Interviewer: The target is a DUF4440 domain-containing protein from Bacteroidota. Its site mixes aromatic and aliphatic side chains with charged ones, so a binder must cover greasy surface while accommodating polar groups that would otherwise face water.

The target sequence is: MKYFFVLILLGSLTANAQKEEENVKTPIQALFDGMRKADTALMRSSFAPNAQLQTIAKNKEGQMIVRSENIEEFIVSVAKAKEGALDERIKYDAIKIDADLASVWTPYQFYYNSAFSHCGVNSFQLVRLNGQWKIQYIIDTRRKQGCEGQ

The starting minibinder is: DNDDEAFDEQIEQLRIQALERYLRRLNGEEDTGGMSEEELFKDYLDDLEQIAILAYLYYNFNI

The predicted pose of the binder on its target:
């Protein structure tokens, strides 16, 4: 009796954690599905109102910098591509959730017109706003070499 | 950088493929469903625009 009630409580906690992990994936999946579909509304729905996209890049002097990107310009530019042309394929290597904060680590491979182009990792920070997870921050890496299976 | 050089090579290969496809279609070497020469050229320009969108995203958004 005593151990039976403890096992039921533990099962409920793990099921809730798994459900919340699936909820955290929703805006991330919406972003990449939106890119694949050239769907501006779907991509826009994935972001929090003041979200930030950053890129690790080299400037003309060869120095590593972090550049803040305009999300609306990104969305509009992606939507100019033909449907199916831009295909980012991800894995969920880590999902960490604390209250209304989530951090997600997604290795990716990018395909252009079904041909491999490059790989890297997306580092996401998400926030739960009015019961819905939204992307608050992305920073990523990019490389052409050392890609798994390529 | 080696990665940027590899991407530039990818872009150049895409441009070459677009040009080669256009020339094959213009010379009757590929079925076009009856496209005019003007329609074939517009389709080629559309291919180049799509390649430019990829290059723009790569260099400006680290996509």

How do the two meet?

Designer: The binder's first helix lies by target Tyr112, Ser117 and Lys144. Its second helix runs along the target's Ser77 to Lys82 stretch, and its tail reaches Phe74, Phe110 and Arg142. All structures and outcomes here are computed from models of the complex, not measured.

Interviewer: The first round is L54F, in the second helix. What happens?

Designer: It is predicted to strengthen binding, and becomes the baseline. Binder Leu54 touches target Tyr112, while phenylalanine reaches Phe110 as well. The larger ring probably covers this aromatic patch more fully. In the tail, binder Asn62 trades a hydrogen bond to target Asp140 for one to Thr55, and Ile63 leaves target Met35.

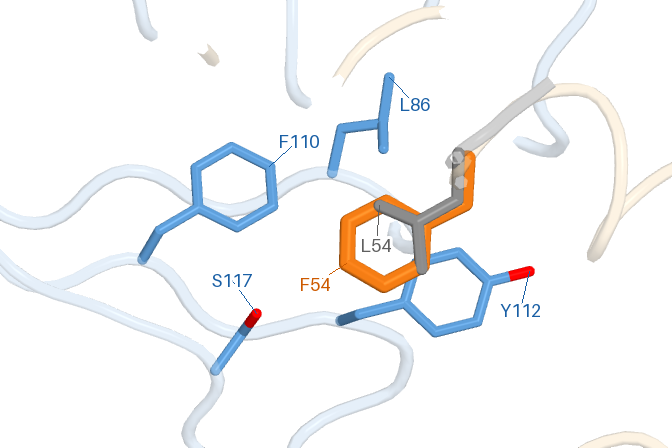
L54F near target Phe110 and Tyr112, with the old side chain gray, the new one orange and target residues blue. Here and below, any dashes link polar atoms that lie close in one sampled model; the discussion ignores those that don't recur across predictions.

Interviewer: What about adding a hydroxyl to that ring, with F54Y?

Designer: The predicted effect is neutral, so Phe54 stays. Tyrosine keeps both aromatic partners and adds a hydrogen bond to target Ser117, while binder Gln10 loses its packing against that serine. The new bond may only repay the cost of taking the hydroxyl out of water.

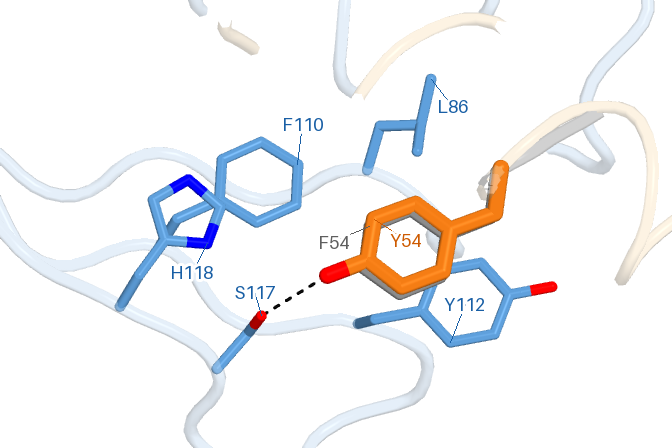
F54Y with target Phe110, Tyr112 and Ser117.

Interviewer: And the same replacement in the first helix, F7Y?

Designer: That is a poorer predicted binder, and is dropped. Binder Phe7 only grazes target Ser117 and Lys144, whereas tyrosine rests against Lys144. The contacts don't explain the decline.

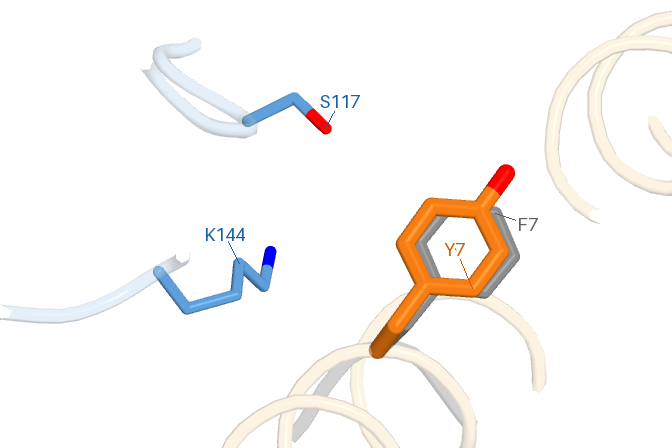
F7Y beside target Ser117 and Lys144.

Interviewer: How does Q10E fare, a turn further along?

Designer: It is predicted to stabilize the complex, and joins Phe54 in the baseline. Binder Gln10 hydrogen-bonds to target Ser117 and Lys144. Glutamate keeps the serine bond, lies against that residue and forms a salt bridge with the lysine. The side chains are nearly the same shape, so the complementary charge is the likely benefit. Binder Asn62 also regains its bond to target Asp140.

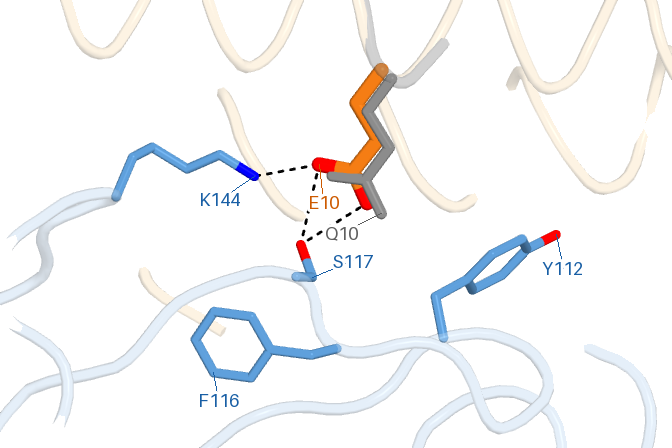
Q10E with target Ser117 and Lys144.

Interviewer: What does L14K do, on the same helix?

Designer: It is inferior by the score, so Leu14 remains. Both side chains touch target Tyr112. Leucine offers the ring a compact hydrocarbon surface, while lysine is flexible and ends in a charge that needs solvation, which may make the same contact less rewarding.

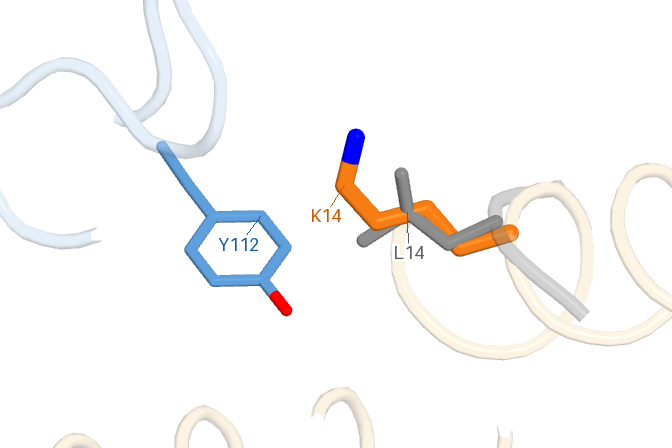
L14K next to target Tyr112.

Interviewer: Back in the second helix, what comes of Q50L?

Designer: The replacement is predicted to be harmful, and is not kept. Binder Gln50 hydrogen-bonds to the backbone of target Lys80 and Lys82. Leucine touches target Ala81, Ala85 and Tyr112, but its side chain cannot make those bonds. A backbone bond to Tyr112 also shifts to binder Ile51. I infer that this exposed stretch of target backbone is better served by an amide than by hydrocarbon.

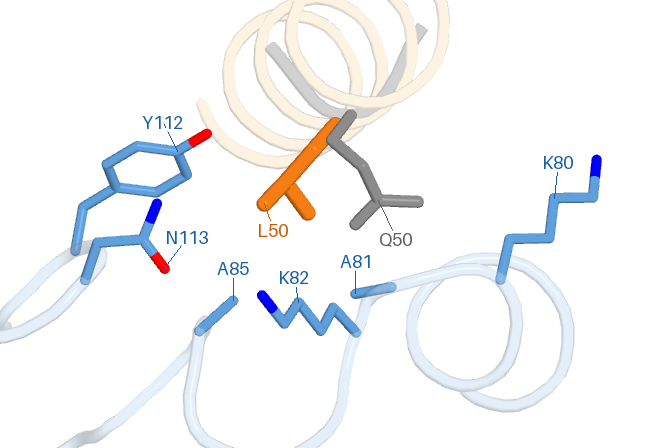
Q50L among target Lys80, Ala81, Lys82, Ala85 and Tyr112.

Interviewer: And L57G, further down that helix?

Designer: Binding is predicted to weaken, so the baseline keeps Leu57. That leucine nestles against target Ser77, Val78 and Leu86, while glycine has only a faint contact with Arg142. The tail adjusts too: binder Phe61 gains a backbone bond to target Arg142, and Asn62 loses its bond there. Glycine probably leaves a hydrophobic gap, and it also tends to loosen helices.

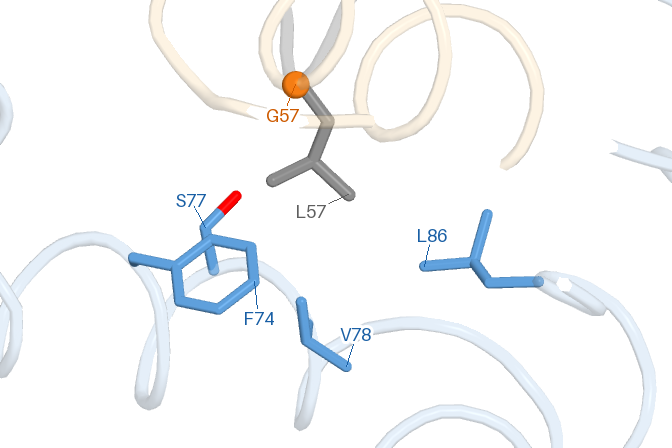
L57G with target Ser77, Val78 and Leu86.

Interviewer: What of its neighbor, with Y56Q?

Designer: That is predicted to be harmless, but brings no gain and is set aside. Binder Tyr56 leans on target Ser77, whereas glutamine finds no lasting partner. Binder Phe61 picks up contact with that serine, which may compensate. The tyrosine ring appears dispensable.

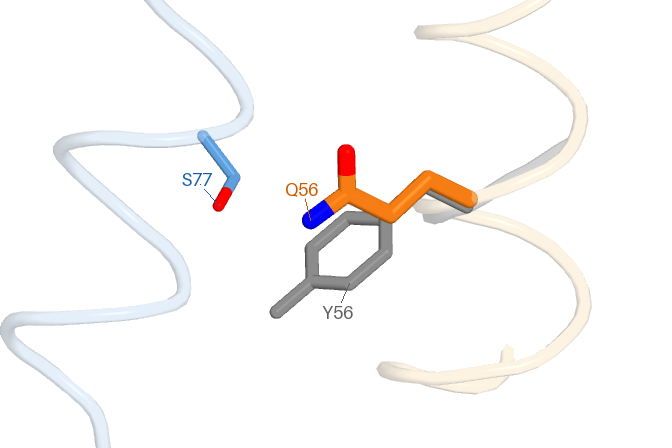
Y56Q beside target Ser77.

Interviewer: The next round is E10P. How does it compare?

Designer: It is a far poorer predicted binder, and Glu10 stays. Proline touches target Lys144, but the salt bridge and the Ser117 hydrogen bond are gone. Binder Asp3 and Ala6 also lose their packing against Lys144, and Asp3 against Arg143. Proline lacks the backbone NH that a helix needs, so it probably distorts this segment as well as removing the charge.

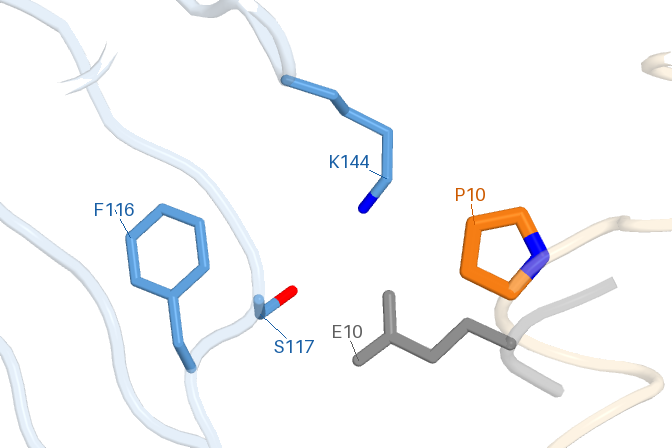
E10P with target Ser117 and Lys144.

Interviewer: What about S36T, in the binder's connecting loop?

Designer: Predicted binding is essentially unchanged, and Ser36 is retained. Neither residue makes a persistent contact with the target, so an extra methyl group has little to act on.

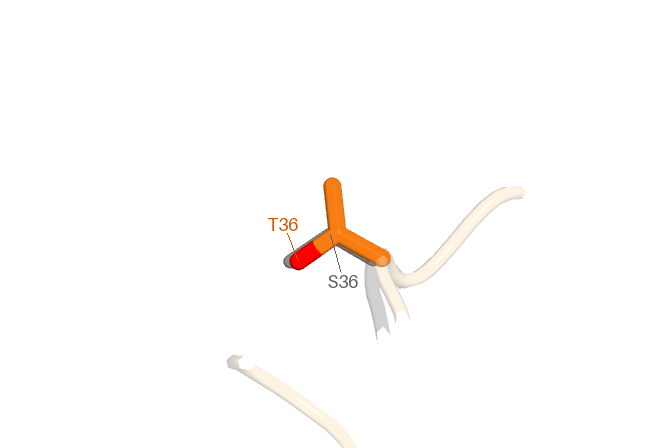
S36T, with no target residue near enough to be drawn.

Interviewer: How does Y58E do, toward the end of the second helix?

Designer: It is predicted to destabilize the complex, and is discarded. Binder Tyr58 lies against target His118 and Arg142, and its backbone hydrogen-bonds to the arginine. Glutamate keeps that bond and adds one to Ser117, but gives up the packing. Binder Phe7 takes up contact with His118 and Arg142, and Asp1 pairs with target Lys58, yet these do not make up the difference. A broad ring seems to suit the flat histidine and guanidinium groups.

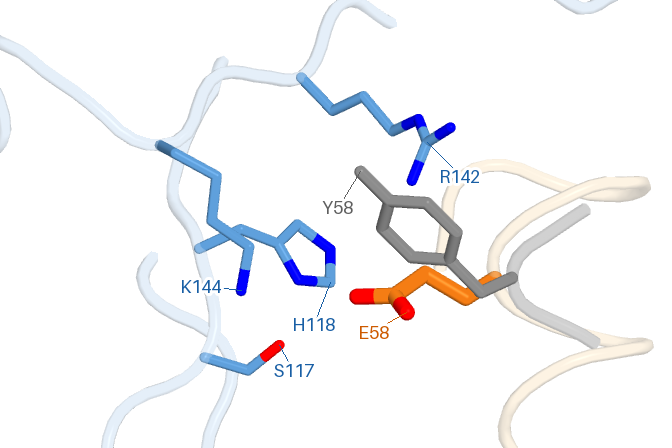
Y58E with target Ser117, His118 and Arg142.

Interviewer: And I16A, in the first helix?

Designer: It is level by the score, so the baseline stands. Neither binder Ile16 nor alanine holds a contact with the target. The bond from binder Asn62 to target Asp140 disappears here too, without an evident penalty, which suggests it contributes little.

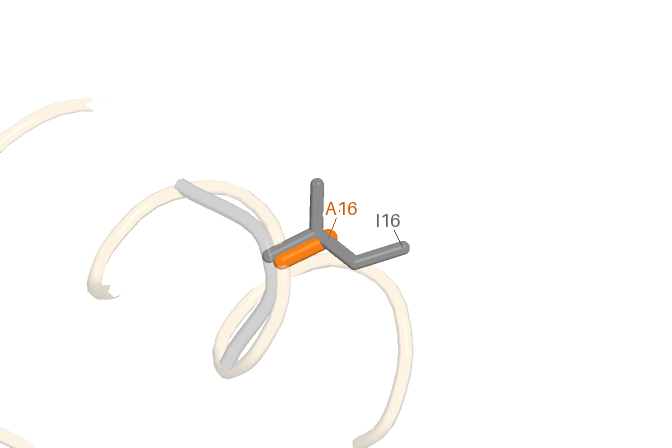
I16A, with no target residue within drawing range.

Interviewer: What happens with a shorter acid at binder position 58, Y58D?

Designer: This is predicted to weaken binding, and Tyr58 stays. Aspartate touches target Arg142 and forms a salt bridge with it, but loses the His118 contact and the backbone bond to the arginine. Both acids fall short of tyrosine, so covering this surface probably matters more than matching its charge.

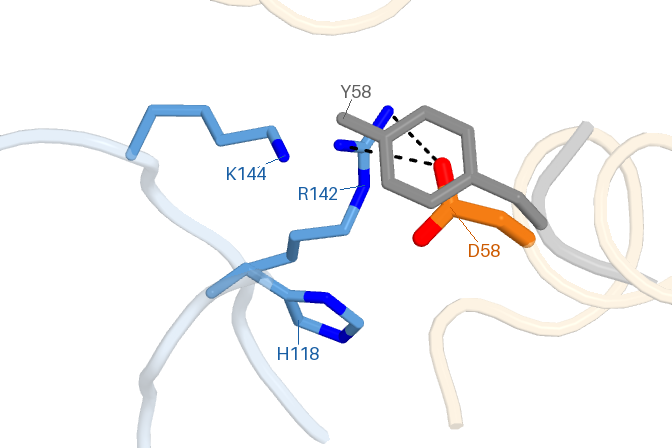
Y58D near target His118 and Arg142.

Interviewer: At the binder's C-terminus, what does I63D do?

Designer: It is far inferior by the score, and is left out. Binder Ile63 sits against target Phe74 and Phe110, with a backbone hydrogen bond to His118. Aspartate loses these and puts negative charge close to target Glu88 and Asp140. Lost hydrophobic burial and repulsion between like charges probably compound each other.

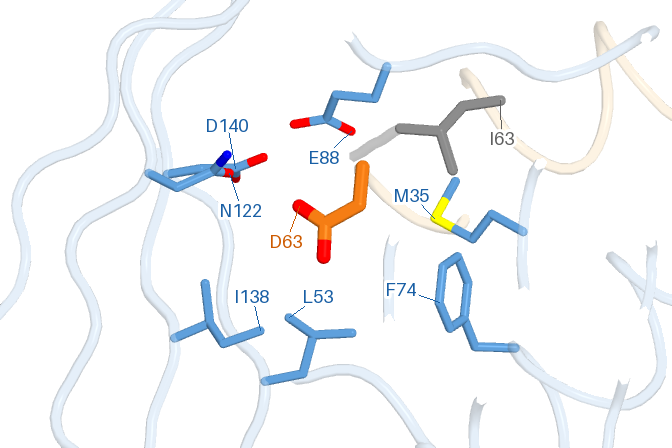
I63D among target Phe74, Glu88 and Asp140.

Interviewer: And an uncharged residue there, I63T?

Designer: That is predicted to be harmful, though less so than aspartate, and Ile63 remains. Threonine branches like isoleucine but is smaller and polar. It only brushes the pocket, including target Met35, Phe74 and Phe110, and the backbone bond to His118 is lost. Since no charge is added, the result suggests that hydrophobic filling matters in itself.

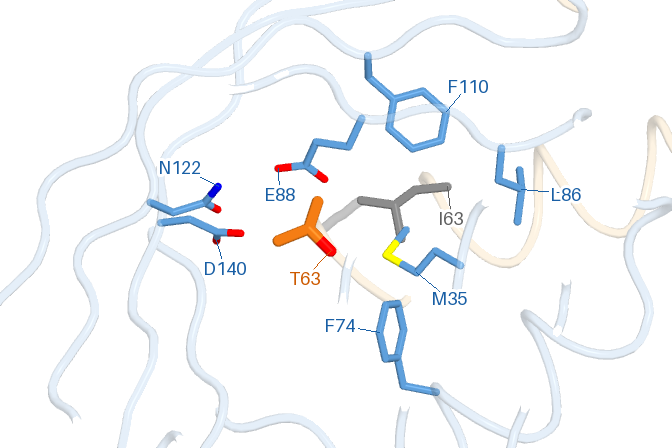
I63T with target Met35, Phe74 and Phe110.

Interviewer: What about N62H, one residue earlier?

Designer: It makes no clear difference to predicted binding, so Asn62 is kept. The asparagine hydrogen-bonds to target Thr55, Asp140 and Arg142. Histidine retains only the Thr55 bond, but still lies against Thr55 and Arg142. That shared footprint may matter more than the full bonding network.

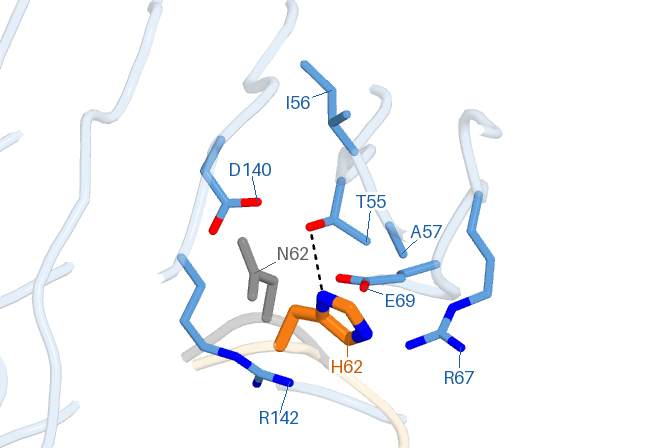
N62H with target Thr55, Asp140 and Arg142.

Interviewer: Which design comes out best overall?

Designer: The one carrying L54F+Q10E. It is a far better predicted binder than the start, and its interface is modelled with confidence.

Its sequence is: DNDDEAFDEEIEQLRIQALERYLRRLNGEEDTGGMSEEELFKDYLDDLEQIAIFAYLYYNFNI

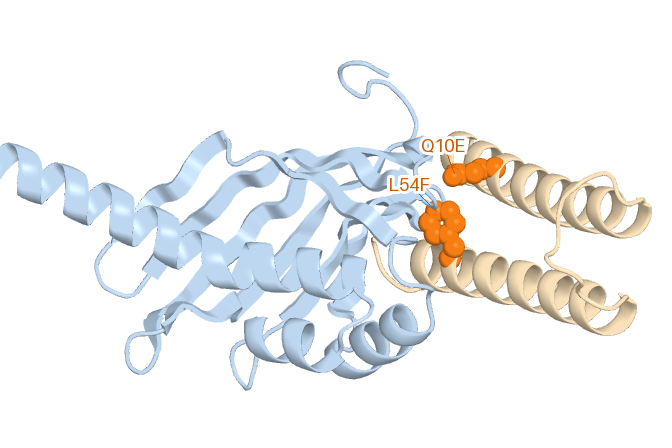
The whole final complex, with the target pale blue, the binder pale orange and the replaced side chains of L54F+Q10E as orange spheres.

Interviewer: What does this target want from a binder?

Designer: The predictions favor well-filled hydrophobic patches with polar partners around them. Binder position 54 wants an aromatic ring against target Phe110 and Tyr112, with no benefit from a hydroxyl. Leu14 suits Tyr112, Leu57 suits Val78 and Leu86, and Ile63 suits Phe74 and Phe110. Position 58 favors tyrosine over an acid against target His118 and Arg142.

Among the polar positions, the models favor binder Glu10 for target Lys144 and Ser117, and Gln50 for the backbone of target Lys80 and Lys82. Binder positions 16, 36, 56 and 62 tolerate the replacements tried.

They disfavor proline at binder position 10, glycine at 57, tyrosine at 7, lysine at 14, leucine at 50 and small polar residues at 63, especially an acid facing target Glu88 and Asp140. A salt bridge is predicted to help where it preserves the existing fit, as at position 10, but not where it costs an aromatic contact, as at 58.